The target was an S-protein homolog from Phaseolus, or possibly one domain of it. Its site was a patch of strands with exposed nonpolar side chains, bordered by loops rich in acidic residues.

Target sequence: MSVTVKKFFLLFLLVQPSTSISFGPKITVVVQNGLQGGRDMLLHCESADDDLGVQLIHPNNSFQWKFQNNVFGRTLFHCSFQWESVLHKFVIYKTSRDHNTCHICNWIVKEDGPCLIFSGRTDCYNWNSLEER

The starting design was a 68-residue helical minibinder: QQQQQQQQQLKKLEQWYITALKFLIKRLNKKGSKKKKKKKKKQIQKIAKELQEHFKKKKKQLQQQQQQ

Modelled complex:
Amino acid sequence: MSVTVKKFFLLFLLVQPSTSISFGPKITVVVQNGLQGGRDMLLHCESADDDLGVQLIHPNNSFQWKFQNNVFGRTLFHCSFQWESVLHKFVIYKTSRDHNTCHICNWIVKEDGPCLIFSGRTDCYNWNSLEER
Amino acid sequence: QQQQQQQQQLKKLEQWYITALKFLIKRLNKKGSKKKKKKKKKQIQKIAKELQEHFKKKKKQLQQQQQQ
Repeated sequence: MSVTVKKFFLLFLLVQPSTSISFGPKITVVVQNGLQGGRDMLLHCESADDDLGVQLIHPNNSFQWKFQNNVFGRTLFHCSFQWESVLHKFVIYKTSRDHNTCHICNWIVKEDGPCLIFSGRTDCYNWNSLEER
Repeated sequence: QQQQQQQQQLKKLEQWYITALKFLIKRLNKKGSKKKKKKKKKQIQKIAKELQEHFKKKKKQLQQQQQQ
């Protein structure tokens, strides 16, 4: 192997984020509007680093985003959910609760609370579970 | 009875629209840097336009049902 080829290979390693071998897995959060009666839902999710903006989600439609956990391995997204005269808040992703449960976290929002869909299982939370710490 | 039910549906639709606008205004008034506020304003204006178009469409549909 020539010195020139070896230099390009080393430069390729430095320039390419082949640092992807040091990346943790990407997390995908999906929030689906599962409200009955054809209701639209406004969703606003944010973390310490990211404000995902207000989303208008029609019945059965979803909003999703991807992230990697921060350097401290602690990521929290909290969301506000609004339909009709209702406003709820829920921590939709928290590393301590979710990082060993899902890398694609599928939520369906129902009137009584959000439900996490996981390989044919459904784990539903009550909106009051914001006190779950 | 039919007309009264339609007026109730239109009033409910208007209440939805007002409540949704209040939700957007609250997010518009959140504190942040001047640059973050400008980006947030543009995003909220987009959603408000979508809400207005959706409201107009539903209102028109309700009014057309009355004429049938």

All structures, and all judgments of whether a replacement helped binding, were computed rather than measured.

In the starting model, Phe23 on the binder's first helix lay against target Leu42, His44, Val54, Ser80, Gln82 and Leu87. Binder Leu24, Arg27 and, from the second helix, Ile47 also gathered around target Val54. Binder Lys30 and Lys40 formed salt bridges with target Glu46 and Asp51, respectively.

Carrying lysine in place of Arg27, the binder was predicted to bind much like the starting design, which was retained. Lysine kept the hydrogen bonds to target His44 and Ser80 and the packing against His44 and Val54, so one long, positive side chain apparently stood in for the other.

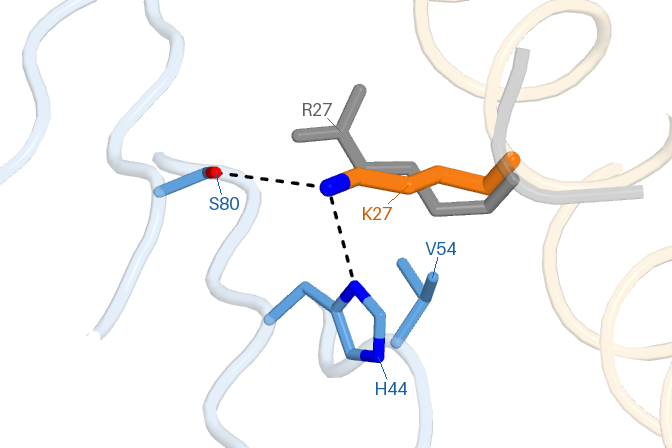
Lysine (orange) in place of Arg27 (gray), with target His44, Val54 and Ser80 in blue. Only one of the repeated predictions is pictured each time, with dashes for its possible hydrogen bonds; only those that persist from model to model count as bonds in the text.

Given threonine in place of Gln15, the variant was expected to surpass the starting design in binding, and it became the best design so far. Neither residue at this first-helix position made steady contact with the target, so the contacts did not explain the gain.

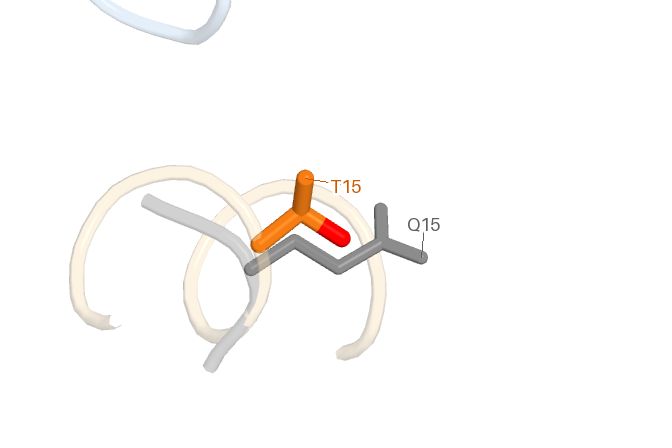
Threonine in place of Gln15, with no target residue near enough to draw.

With alanine in place of Phe23, the binder was predicted to underperform the best design so far by a wide margin. No reliable bound arrangement emerged. A methyl group presumably could not fill the space the ring had occupied among target Leu42, Val54, Leu87 and their neighbors.

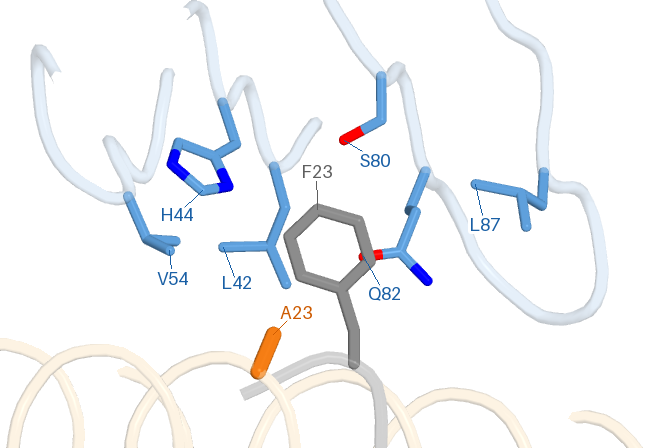
Alanine in place of Phe23, with target Leu42, His44, Val54, Ser80, Gln82 and Leu87.

The variant with glutamate in place of Lys58 performed, in the model, on par with the best design so far and was not kept. This second-helix position lost its salt bridge to target Asp40 and its hydrogen bond to the backbone of Gly38. New packing, including binder Trp16 against target Leu42 and Gln82, may have compensated.

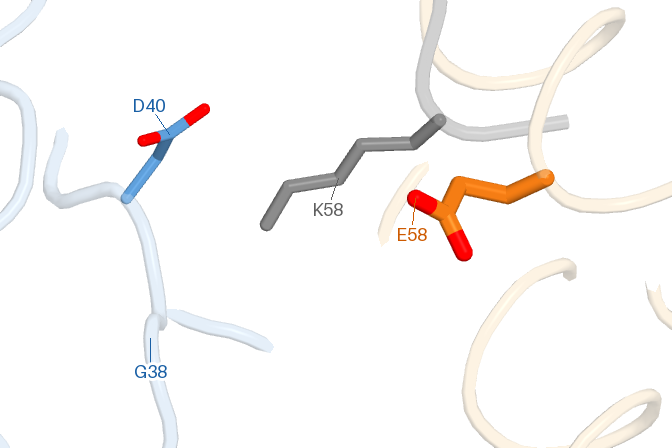
Glutamate in place of Lys58, with target Gly38 and Asp40.

The prediction was that methionine in place of Lys12 weakened binding. It removed a first-helix positive charge from beside target Arg39, which might have seemed helpful. However, methionine found no steady contact, and binder Trp16 lost its packing against target Trp83, possibly outweighing any relief. Lys12 stayed.

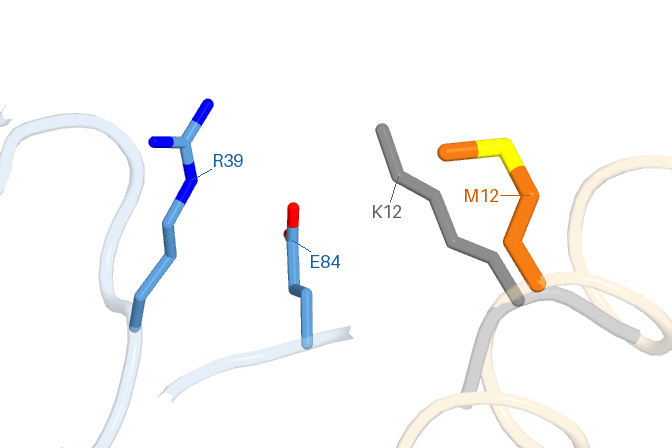
Methionine in place of Lys12, with target Arg39 and Glu84.

Assessed with phenylalanine in place of Leu51, the binder fell far below the best design so far in predicted binding. Leucine, on the second helix, had only grazed target Leu56, and the variant could not be placed with confidence. A light contact evidently did not guarantee room for a larger ring.

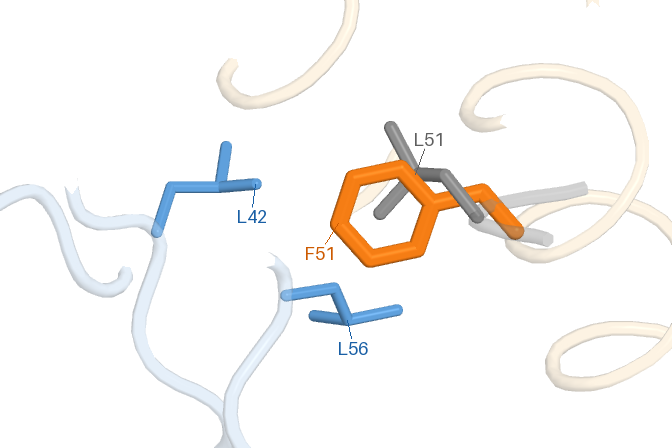
Phenylalanine in place of Leu51, with target Leu42 and Leu56.

Carrying isoleucine in place of Lys58, the design was predicted to be a much weaker binder than the best design so far, and its position on the target was uncertain. Losing the links to target Gly38 and Asp40 seemed an insufficient explanation, since glutamate had lost them harmlessly.

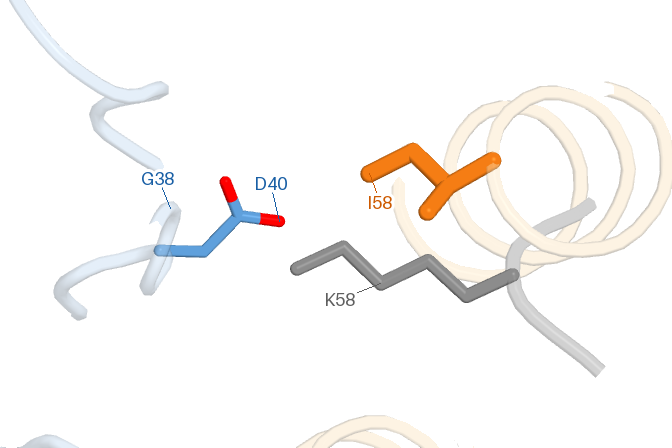
Isoleucine in place of Lys58, with target Gly38 and Asp40.

Given methionine in place of Lys58, the variant was expected to fall far short of the best design so far, again without a dependable bound model. Methionine is unbranched and suits helices, so isoleucine's branching was probably not the whole problem. Together, the replacements suggested that this position near target Asp40 needed a charged or polar residue.

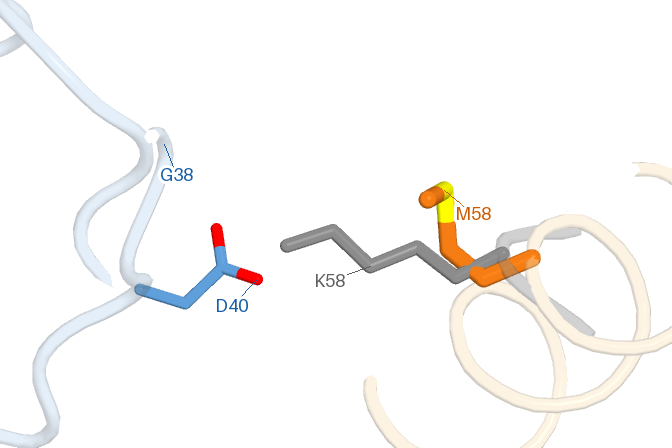
Methionine in place of Lys58, laid onto the earlier design's pose, with target Gly38 and Asp40.

With tyrosine in place of Arg27, the binder was predicted to underperform the best design so far. Tyrosine still lay against target His44 and Val54, but traded the hydrogen bonds to His44 and Ser80 for one to Asp51. Binder Lys40 lost its salt bridge with that same aspartate, so the new bond may have displaced a more useful one.

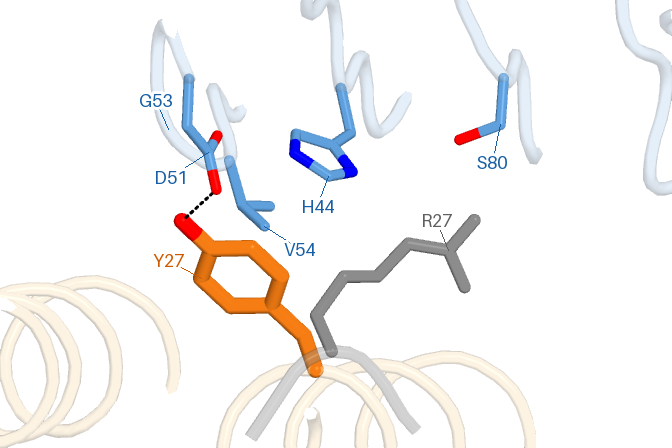
Tyrosine in place of Arg27, with target His44, Asp51, Gly53, Val54 and Ser80.

Against the target, the variant with glutamate in place of Gln43 performed worse in the model than the best design so far. From the second helix, glutamine had rested on target Gly53 and Val54 and hydrogen-bonded to the Val54 backbone. Glutamate only brushed them, and the binder shifted, perhaps because a carboxylate cannot donate a hydrogen bond and is poorly matched to an acidic loop.

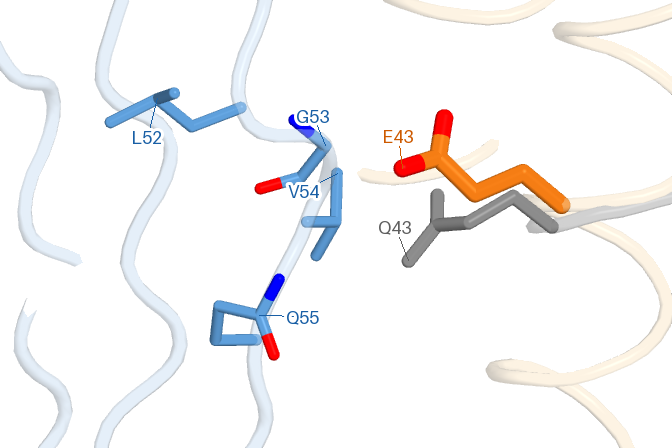
Glutamate in place of Gln43, with target Leu52, Gly53, Val54 and Gln55.

The calculations suggested that isoleucine in place of Arg27 strengthened binding, and it was carried forward. It preserved the packing against target His44 and Val54 without arginine's hydrogen bonds. Binder Phe23 lost touch with those two residues, while binder Trp16 reached target Leu56 and binder Ile44 reached target Val54. Compact nonpolar packing seemed more valuable at position 27 than hydrogen bonding.

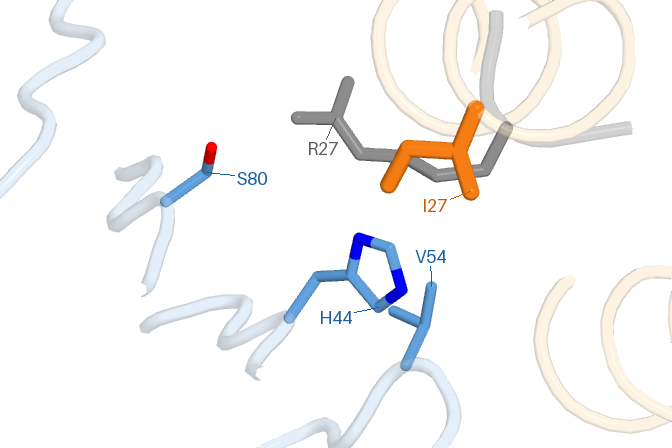
Isoleucine in place of Arg27, with target His44, Val54 and Ser80.

Assessed with aspartate in place of Glu50, the binder trailed the best design so far in computed binding. The shorter side chain on the second helix no longer reached target Leu56, and binder Gln43 lost its hydrogen bond to the target backbone. With charge unchanged, length was a likely cause.

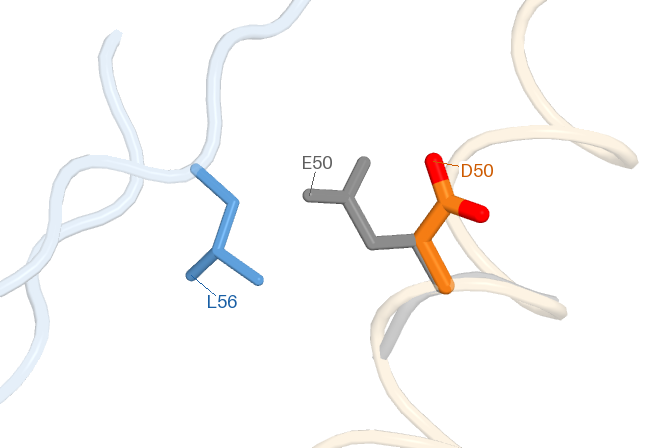
Aspartate in place of Glu50, with target Leu56.

Carrying serine in place of Ile27, the binder was predicted to be far weaker than the best design so far and had no convincing placement. Arginine, lysine, tyrosine and isoleucine had all covered target His44 and Val54. Small, polar serine probably lacked the hydrocarbon surface to do so.

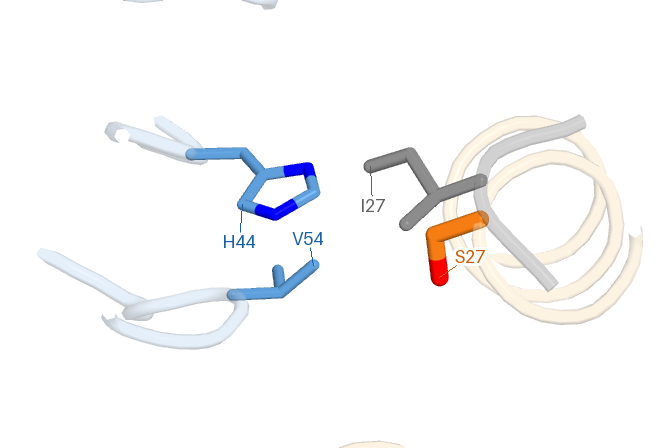
Serine in place of Ile27, with target His44 and Val54.

Given asparagine in place of Gln43, the variant was expected to surpass the best design so far, and it was adopted. The shorter amide gave up packing against target Val54 but kept the backbone hydrogen bond and the Gly53 contact. Binder Leu51 now settled against target Leu56, suggesting a closer fit of the second helix.

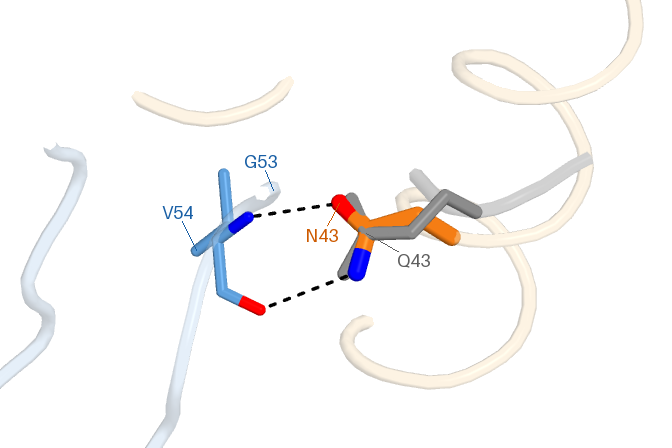
Asparagine in place of Gln43, with target Gly53 and Val54.

With arginine in place of Trp16, the binder was predicted to track the best design so far closely, and tryptophan stayed. The ring, on the first helix, had touched target Asp40, Trp83 and Glu84 and hydrogen-bonded to Gln82. Arginine contacted only Glu84 but formed a salt bridge with it, apparently an even trade.

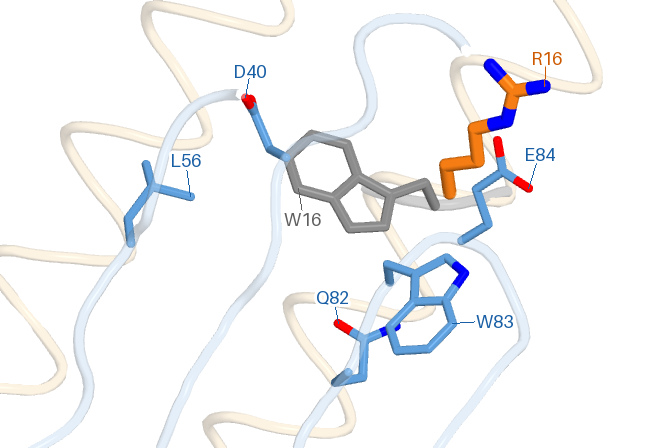
Arginine in place of Trp16, with target Asp40, Leu56, Gln82, Trp83 and Glu84.

The variant with aspartate in place of Ile47 performed far worse in the model than the best design so far and yielded no trustworthy complex. Isoleucine had rested on target Val54, where a carboxylate would probably have to shed water for little return.

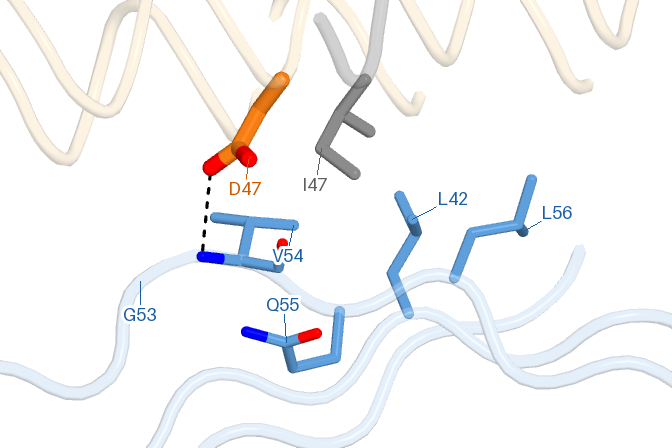
Aspartate in place of Ile47, with target Leu42, Gly53, Val54, Gln55 and Leu56.

The prediction was that tyrosine in place of Lys39, together with arginine in place of Lys40, strengthened binding, and both second-helix replacements were kept. Lys39 had made no steady contact, whereas tyrosine lay against target Leu52 and Gly53. Lys40 had by then only skimmed target Asp51, whereas arginine's broad charged group bridged Glu46 and Asp51. Binder Lys36 also gained links to target Glu46 and the Ser47 backbone. Neither replacement could be credited alone.

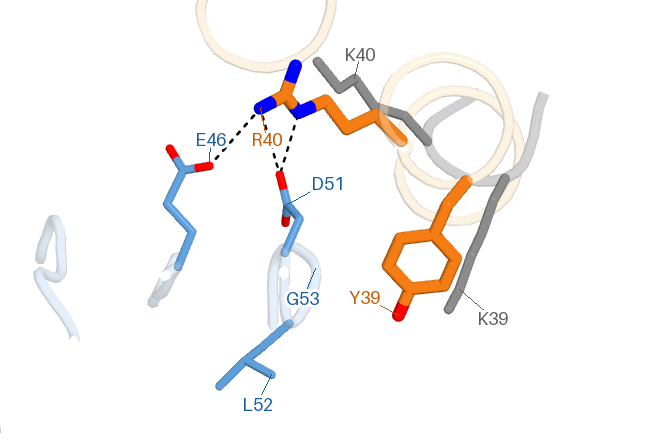
Tyrosine in place of Lys39 and arginine in place of Lys40, with target Glu46, Asp51, Leu52 and Gly53.

Assessed with serine in place of Lys36 and glutamate in place of Ile47, the binder greatly underperformed the best design so far in predicted binding, and neither was kept. Serine lost lysine's contacts with target Glu46, Ser47, Asp50 and Asp51. Glutamate hydrogen-bonded to the backbone of target Leu56 but brought a charged side chain against Val54. Either replacement, or both, could have caused the drop.

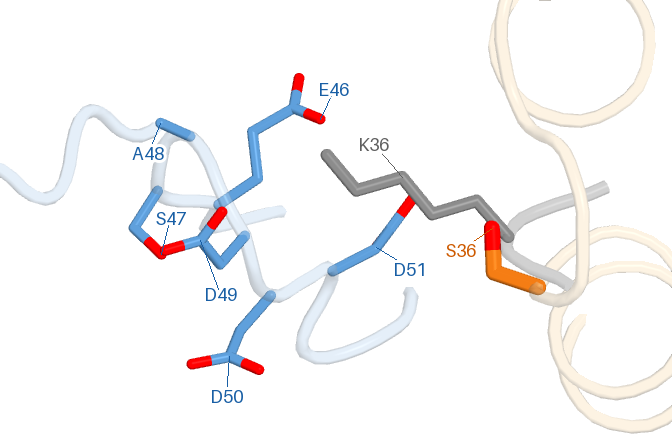
Serine in place of Lys36, with target Glu46, Ser47, Ala48, Asp49, Asp50 and Asp51.

The best design overall carried Thr15, Ile27, Tyr39, Arg40 and Asn43. It was predicted to bind far better than the starting design, with a confidently modelled interface.

Final sequence: QQQQQQQQQLKKLETWYITALKFLIKILNKKGSKKKKKYRKKNIQKIAKELQEHFKKKKKQLQQQQQQ

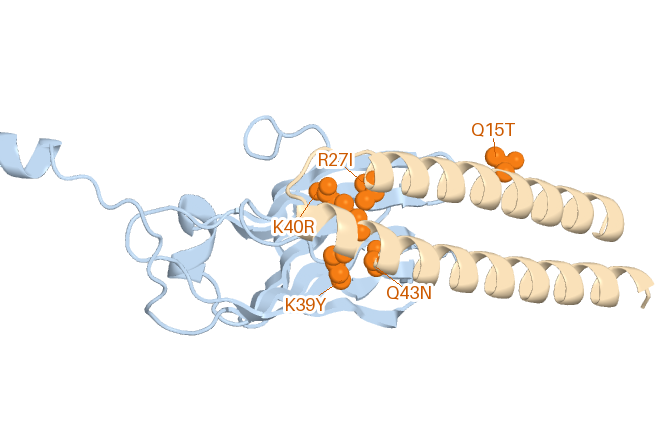
The final complex, with the target pale blue, the binder pale orange and side chains that differ from the start as orange spheres.

The predictions favored a nonpolar center around target Val54, built from an aromatic ring at binder position 23 and isoleucines at 27 and 47. Beside it, they favored a short neutral amide at 43 to meet the target backbone, with glutamate at 50 and leucine at 51 near target Leu56. Toward the acidic loop, the preferred combination was Lys36 and Arg40 facing target Glu46 and Asp51, with Tyr39 over target Leu52 and Gly53, although their separate contributions were unresolved. Position 16 accepted tryptophan or arginine, and position 58 either charge. Lys12 and Thr15 were preferred for less clear reasons.

The replacements most strongly disfavored were small side chains at 23 or 27, aspartate at 47, phenylalanine at 51, nonpolar residues at 58, and serine at 36 combined with glutamate at 47. Methionine at 12, tyrosine at 27, glutamate at 43 and aspartate at 50 carried smaller but clear predicted costs.